Design review of an antibody Fv against an NYN domain-containing protein

Target, the NYN domain-containing protein or a domain of it: MFSSQKLAVFVDVQNMFYSARNIHYGRLDYEKLLRAVVMERKLTRAIAYLVETPDIDQSGFKSFIGSIGWEVKSKALKVRPDGSTKGDWDMGIAIDAISIAPKVDTIVLVSGDGDFVDLINHLKAIGVRVEVHSFKESTAEELINAATAHYPIERRMLLDR

Starting Fv: VH: QVQLVQSGAEVKKPGSSVKVSCKASGGSFSNYELSWVRQAPGQGLEYLGYITPYKGFTNYNEKFKGRVTITADKSTSTAYMELSSLRSEDTAVYYCARAGFDLGTDAAALLVWGQGTMVTVSS VL: DVVMTQSPLSLPVTLGQPASISCRSSQSLVNSDGNTFLNWFQQRPGQSPRRLIYKASTRASGVPDRFSGSGSGTDFTLKISRVEAEDVGVYYCMQDYQLPFTFGQGTKLEIK

The predicted pose of the binder on its target:
């Protein structure tokens, strides 16, 4: 039944990093996450989105999660002249999700960010299921209400200390 | 490049409070983890706690038992550390420090340091 | 709290000679993924601390290759292969395995 379902997975790495660290002083295990999200279904794409700063080299992280099955998209953080920053993935995630939607039965969004509510509503309106995985403590209530299903990320999904 | 600039030296009486500021530039303030560390004259380093401005999460070293409060103001990109009920042994240089973000292993703790703020507690 | 113990606390060294500083933790600093949460900092006179080594053996950006870190579990070493005049200062180990972060007592390196 569900084993024939096709899905695509989209992870906001910055959102997960802050949530895991702030709630549990831990780091998300991206291998455990991929298994828990996919289960016995058919994975079409798994994309991790990250923002890089010049003071930290992320090539080791990108290579590692790539080796376990994640496609990595990254962009540089930009500081504007007024001190504000540009370098989130919200638009990029939304565009990728809408583009993949005709090819899948389920979109899995790994983020607690309430800014994705409109995306979720759009995807559901065109007949796609939207599952959200995130830490309950850092997840917008309206995101939970919009999702087809919400799956809390708990301590067991983090790397052991 | 990220820089941390702290407020100037302070002289305080025992029993009073001090509030030290740490202004960040050159990066996304709400994406920081900002820690406070102190160093008494001729002594080593001691960790006080941190704030994550993104969600306002804090963690305090229990040694300070509610005497320390760390806050952040996103609109000014400034973190604050307030230490209350000052004693002479609180005389120290107080540093703010920012974690770097190695997503694969851990945030690199205490990567960028402010210049320090001397706080002297004397009668 | 994790206790960090450094030795020696004072280290006079002849210019151009090697130096070695030991640090011991009261518990293992190794995570299940094999990473080691041990850092080395240098504090030159009158300056803020500067990170030299993280993850026990990885040099931070801009740190000369004469600095090296090694060790496993609970026993760690910082080595300077050839001490230069600019290396004068106090060296601290620090664990970031668990909160609160804790430091060794410091090792004061001086030129004889």
């Amino acid at each position: 039944m569900f084993s024939s379902q096709k899905l695509a997975v989209f992870v906001d790495v910055q959102n997960m990093f802050y949530s895991a660290r702030n709630i549990h002083y831990g780091r998300l295990d991206y291998e455990k996450l991929l298994r828990a999200v996919v289960m016995e279904r058919k994975l079409t794409r798994a994309i991790a989105y990250l923002v890089e700063t010049p003071d930290i080299d992320q090539s080791g992280f990108k290579s590692f999660i790539g080796s376990i099955g994640w496609e990595v998209k990254s962009k540089a953080l930009k500081v504007r002249p007024d001190g504000s920053t540009k370098g989130d993935w919200d638009m990029g995630i939304a565009i990728d999700a809408i583009s993949i939607a005709p090819k899948v039965d389920t979109i899995v969004l790994v983020s607690g960010d309430g800014d994705f509510v409109d995306l979720i509503n759009h995807l559901k309106a065109i007949g796609v299921r939207v599952e959200v995985h995130s830490f309950k403590e850092s997840t917008a209530e309206e995101l939970i209400n919009a999702a087809t299903a919400h799956y809390p990320i708990e301590r067991r999904m983090l790397l052991d200390r | 490049q990220v820089q941390l600039v702290q407020s100037g030296a302070e002289v305080k009486k025992p029993g009073s409070s001090v509030k030290v500021s740490c202004k960040a530039s050159g990066g996304s303030f709400s994406n920081y983890e900002l820690s406070w560390v102190r160093q008494a004259p001729g002594q080593g380093l001691e960790y006080l706690g941190y704030i994550t401005p993104y969600k306002g999460f804090t963690n305090y070293n229990e040694k300070f038992k509610g005497r320390v409060t760390i806050t952040a103001d996103k609109s000014t990109s400034t973190a604050y550390m307030e230490l209350s009920s000052l004693r002479s042994e609180d005389t120290a240089v107080y540093y703010c420090a920012r974690a770097g973000f190695d997503l694969g292993t851990d945030a690199a703790a205490l990567l960028v340091w402010g210049q320090g703020t001397m706080v002297t507690v004397s009668s | 709290d994790v206790v960090m113990t450094q030795s020696p606390l004072s280290l006079p060294v002849t210019l151009g000679q090697p130096a070695s500083i030991s640090c011991r933790s009261s518990q293992s600093l190794v995570n299940s993924d094999g990473n080691t949460f041990l850092n080395w900092f240098q504090q030159r006179p009158g300056q803020s601390p500067r990170r030299l080594i993280y993850k026990a053996s990885t040099r931070a950006s801009g740190v000369p290759d004469r600095f090296s870190g090694s060790g496993s579990g609970t026993d760690f070493t910082l080595k300077i292969s050839r001490v230069e005049a600019e290396d004068v200062g106090v060296y601290y180990c620090m664990q970031d395995y668990q909160l609160p972060f804790t430091f060794g007592q410091g090792t004061k390196l001086e030129i004889k």

Numbering is sequential along each chain, and residues without a heavy-chain or light-chain label belong to the target. All structures and binding effects here are computed, not measured.

The site centers on a helix bearing F17, Y18, R21 and N22. In the starting model, CDR-H1 and CDR-H2 cover Y18, R21 and N22, while CDR-H3 reaches F17, R27, D55, Q58 and F61. The light chain meets the loop residues Y25, R27, D160 and R161. Each mutant is built on and compared with the reference, meaning the best design so far.

1. Light-chain S32I, in CDR-L1, underperforms the starting Fv in silico. The serine hydrogen-bonds to the backbone of D160, whereas isoleucine only rests against D160 and R161, and light-chain F37 loses touch with R161. Nonpolar contact seems a poor substitute for hydrogen bonds to this loop, and serine stays.

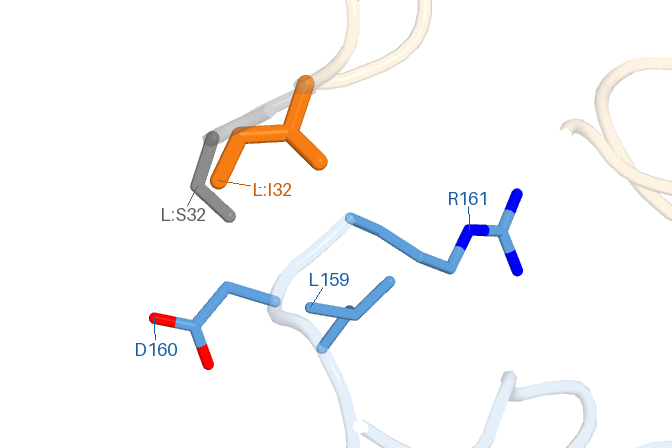
Light-chain S32I is shown with the old side chain in gray, the new one in orange, and target L159, D160 and R161 in blue. The close-ups each come from a single predicted structure, whose polar contacts are dashed; the text counts only contacts that most of the models share.

2. Heavy-chain A107G, in CDR-H3, is computed to be neutral and is not adopted. Neither residue makes a lasting contact with the target. Light-chain F37 and Y97 each give up an interaction with R161, at no evident cost.

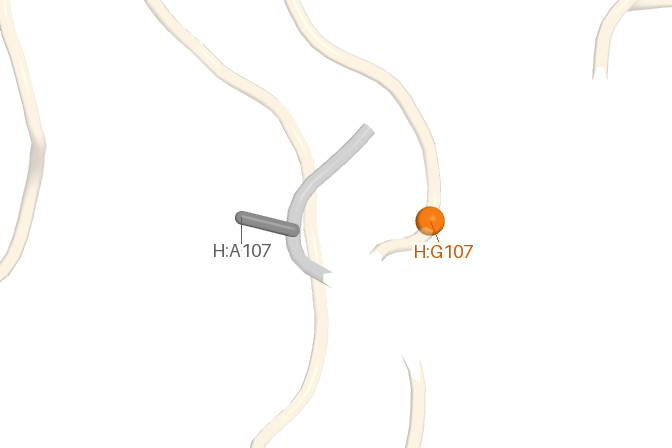
Heavy-chain A107G is shown with the old binder laid onto the new pose and no target residue near enough to draw.

3. Heavy-chain A108P is predicted to destabilize the complex. Proline reaches I56, where alanine has no steady partner, and contacts with T53 and R27 appear elsewhere. However, heavy-chain F101 leaves F17, and heavy-chain L103 loses both F61 and its backbone hydrogen bond to Q58. The rigid ring probably reshapes CDR-H3 at the expense of more useful contacts.

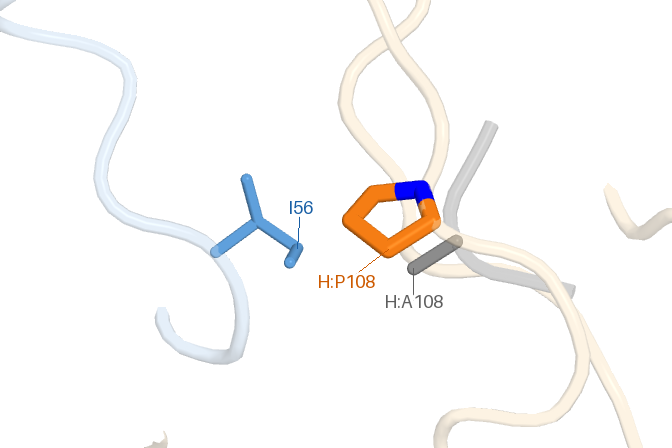
Heavy-chain A108P is shown beside target I56.

4. Heavy-chain Y32P, in CDR-H1, is computed to be unfavorable. Both residues merely graze Y18, and the one loss is a hydrogen bond from light-chain Y97 to the R161 backbone. The contacts explain little here; proline may strain the loop.

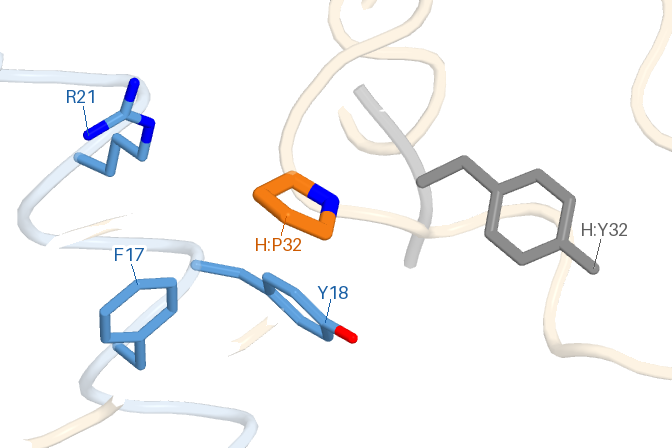
Heavy-chain Y32P is shown near target F17, Y18 and R21, with the old binder laid onto the new pose.

5. Heavy-chain N31M outperforms the starting Fv in silico and becomes the reference. This CDR-H1 position keeps its backbone hydrogen bond to Y18, while its packing shifts from Y18 to Q14 and V51. The longer, flexible methionine plausibly reaches nonpolar surface that asparagine cannot. Elsewhere, heavy-chain Y50 gains a hydrogen bond to N22, and light-chain Y97 loses one to R161.

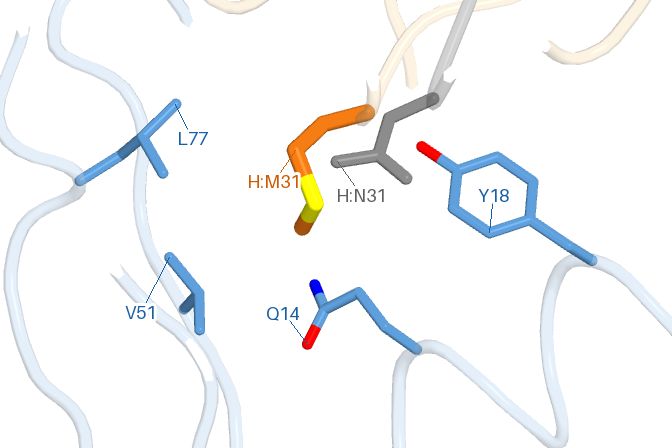
Heavy-chain N31M is shown among target Q14, Y18, V51 and L77.

6. Heavy-chain Y50K, in CDR-H2, underperforms the new reference in silico. The tyrosine's hydrogen bond to N22 gives way to a positive charge near R21. Heavy-chain E33 loses its packing against R21, and heavy-chain T58 its backbone bond to N22. Repulsion and lost bonds likely outweigh the new contacts of heavy-chain T52 with N22 and heavy-chain Y54 with Q14.

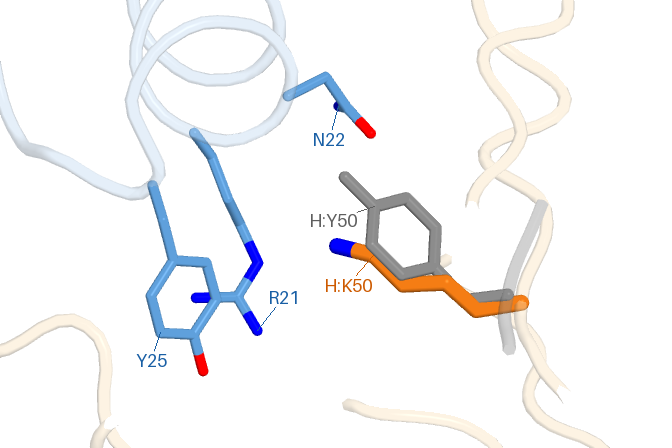
Heavy-chain Y50K is shown with target R21, N22 and Y25.

7. Heavy-chain L103F, in CDR-H3, leaves predicted stability about the same. Phenylalanine preserves the leucine's contacts with F17, Q58 and F61, including the backbone bond to Q58, and adds V13 and Q14. This patch apparently accepts a larger hydrophobic group without rewarding it, so leucine stays.

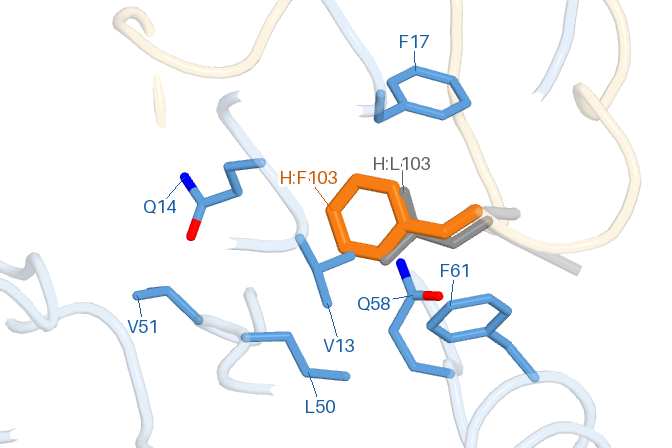
Heavy-chain L103F is shown among target V13, Q14, F17, Q58 and F61.

8. Heavy-chain R98N, at the base of CDR-H3, is predicted to stabilize the complex and joins heavy-chain N31M in the reference. Arginine forms a salt bridge with D55, while asparagine has no steady target contact. Heavy-chain S30 gains a hydrogen bond to T85 and heavy-chain Y54 meets Q14, though heavy-chain E33 and F101 lose packing against R21 and Y18, respectively. The local contacts do not explain the benefit; the smaller residue may let neighboring loops settle better.

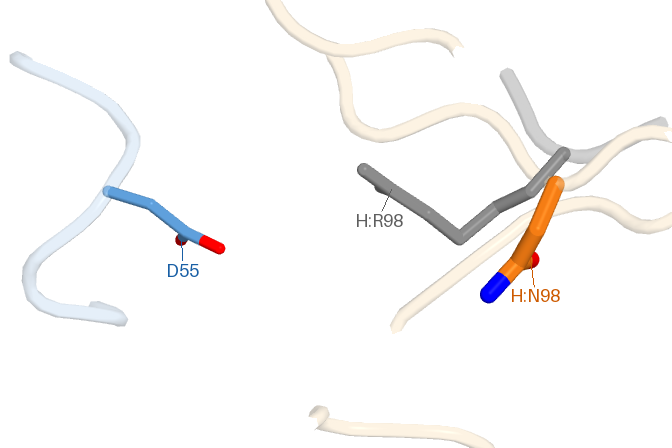
Heavy-chain R98N is shown with target D55.

9. Heavy-chain Y32A performs on a par with the reference in silico and is not kept. In this background the tyrosine hydrogen-bonds to T53 and D55 and lies against I56, whereas alanine only brushes Y18. Light-chain F37 picks up R161. The ring appears dispensable, which suggests that the earlier proline penalty here comes from the backbone, although the two mutants have different references.

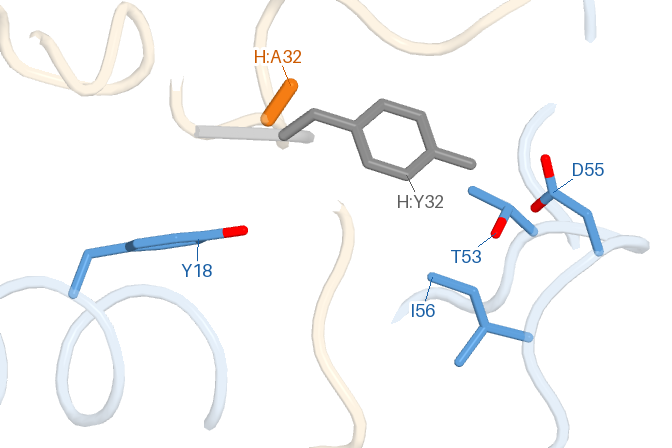
Heavy-chain Y32A is shown with target Y18, T53, D55 and I56.

10. Heavy-chain D102G, in CDR-H3, is computed to be unfavorable. Both residues only skim the surface around F17, I56 and Q58. Yet heavy-chain F101 loses its backbone bond to Q58 and heavy-chain Y32 its bond to D55, while contacts with R21 and G83 appear elsewhere. Glycine may loosen a loop shape that aspartate supports.

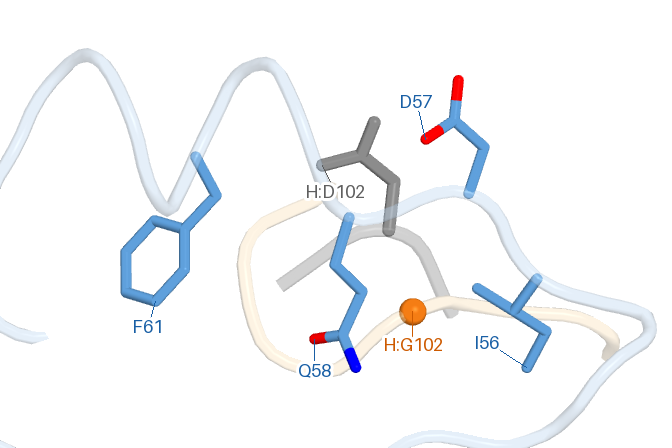
Heavy-chain D102G is shown near target I56, D57, Q58 and F61.

11. Heavy-chain E33K, in CDR-H1, is predicted to destabilize the complex severely. The replacement breaks the salt bridge with R21 and puts a like charge beside it. Heavy-chain M31 also loses V51 and L77, and heavy-chain Y50 its bond to N22. As with heavy-chain Y50K, repulsion from R21 is the likely cause, here compounded by the loss of its acidic partner.

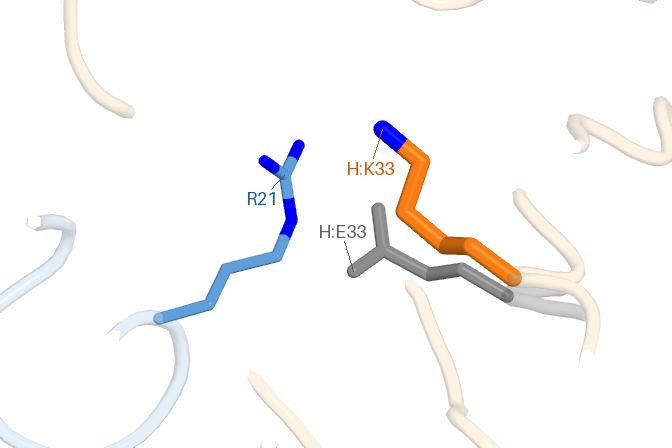
Heavy-chain E33K is shown beside target R21.

12. Heavy-chain F101W, in CDR-H3, underperforms in silico. Tryptophan retains the contacts with F17 and R21 and the backbone bond to Q58, and adds Y18, while light-chain F37 gains R161. These contacts do not account for the penalty; the larger ring may fit awkwardly against the helix.

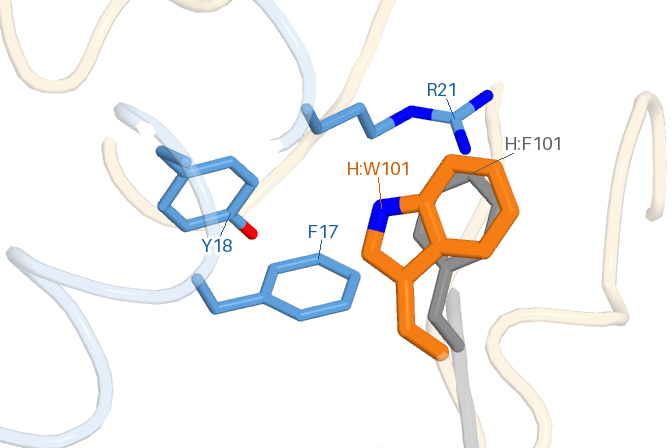
Heavy-chain F101W is shown with target F17, Y18 and R21.

13. Heavy-chain T105E, also in CDR-H3, makes no clear computed difference and is left out. Threonine lies at the fringe of R27, and glutamate just brushes R27 and F17 without forming a salt bridge. Heavy-chain S30 loses its bond to T85. Merely placing an acid near an arginine seems insufficient.

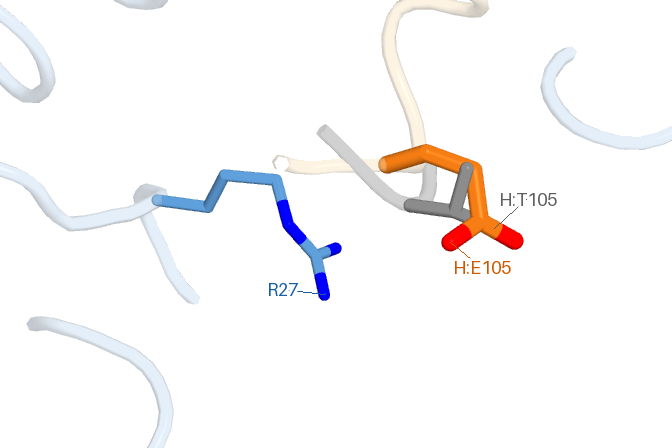
Heavy-chain T105E is shown near target R27.

14. Heavy-chain F57Y, in CDR-H2, is computed to be neutral. The ring stays against Y18 and N22 but gives up S19 and S138, while light-chain F37 gains R161. The added hydroxyl finds no evident partner, and phenylalanine is retained.

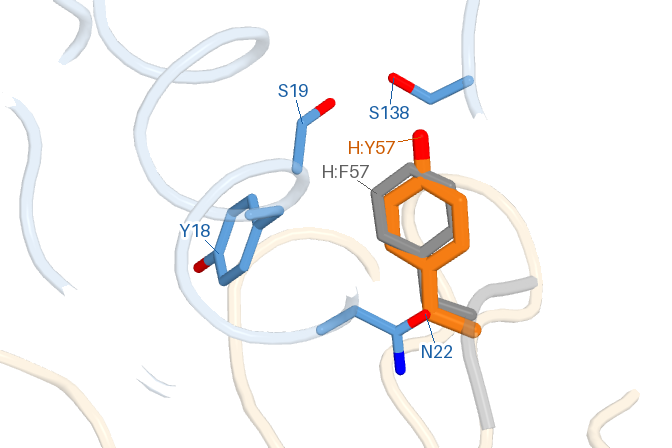
Heavy-chain F57Y is shown with target Y18, S19, N22 and S138.

15. Light-chain Y97Q, in CDR-L3, roughly matches the reference in silico and is not carried forward. Tyrosine leans against R161, whereas glutamine engages it through a backbone hydrogen bond. The exchange appears to be about even.

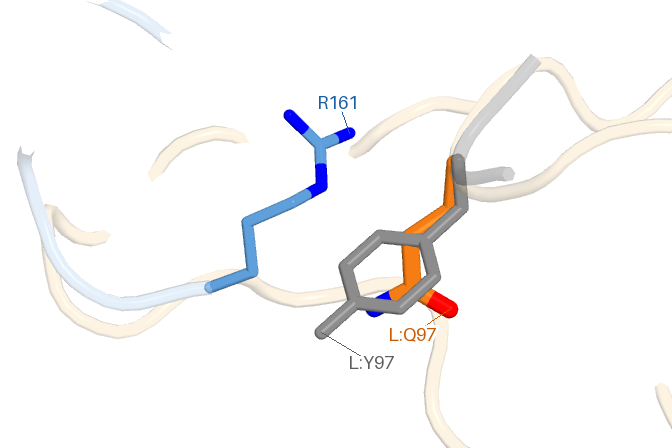
Light-chain Y97Q is shown beside target R161.

16. Light-chain D96Y, also in CDR-L3, has little effect on predicted stability, so the reference stands. Both residues hydrogen-bond to Y25 through their backbone, which probably explains why such different side chains are tolerated. Light-chain F37 again gains R161 without evident benefit.

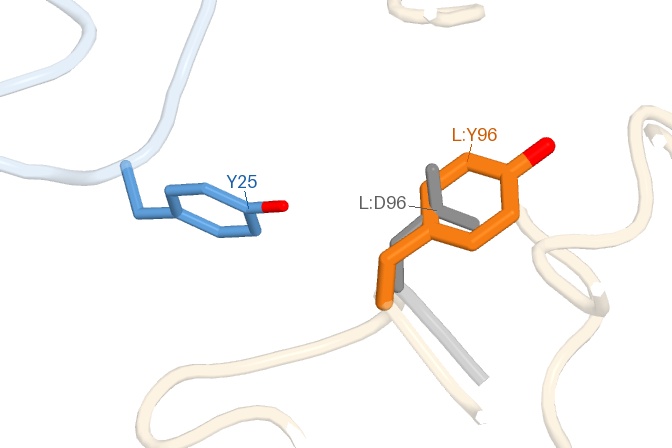
Light-chain D96Y is shown beside target Y25.

The best design of the series carries heavy-chain N31M and R98N. It far outperforms the starting Fv in silico, and its interface is modelled with confidence.

Final Fv: VH: QVQLVQSGAEVKKPGSSVKVSCKASGGSFSMYELSWVRQAPGQGLEYLGYITPYKGFTNYNEKFKGRVTITADKSTSTAYMELSSLRSEDTAVYYCANAGFDLGTDAAALLVWGQGTMVTVSS VL: DVVMTQSPLSLPVTLGQPASISCRSSQSLVNSDGNTFLNWFQQRPGQSPRRLIYKASTRASGVPDRFSGSGSGTDFTLKISRVEAEDVGVYYCMQDYQLPFTFGQGTKLEIK

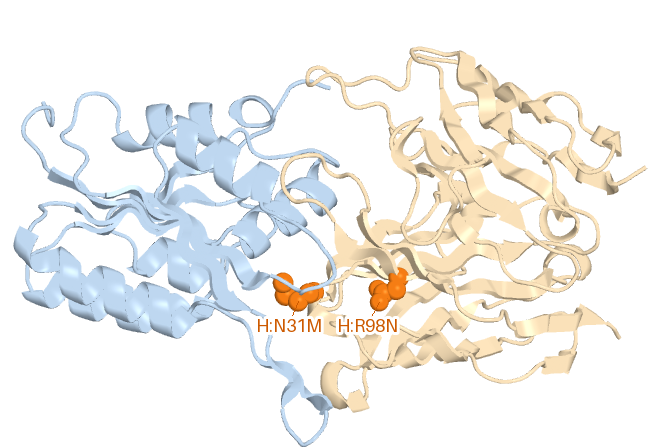
The whole final complex is shown with the target in pale blue, the binder in pale orange, and side chains that differ from the start as orange spheres.

Against this target, the predictions favor an acidic partner for R21 at heavy-chain 33, methionine at heavy-chain 31 to reach Q14, V51 and L77, and tyrosine at heavy-chain 50 to hydrogen-bond with N22. The surface around F17, Q58 and F61 suits phenylalanine at heavy-chain 101 and leucine or phenylalanine at heavy-chain 103, both with backbone bonds to Q58. Aspartate is preferred to glycine between them, and asparagine to arginine at heavy-chain 98. Serine suits light-chain 32, facing the D160 backbone. Heavy-chain D106 pairs with R27 and R161, and light-chain D33 with R27, though neither position is varied here.

Heavy-chain 32, 57, 105 and 107 and light-chain 96 and 97 each tolerate a replacement without predicted gain. The predictions disfavor positive charge near R21 above all, along with proline at heavy-chain 32 or 108, tryptophan at heavy-chain 101, and trading the hydrogen bonds of light-chain S32 for nonpolar bulk.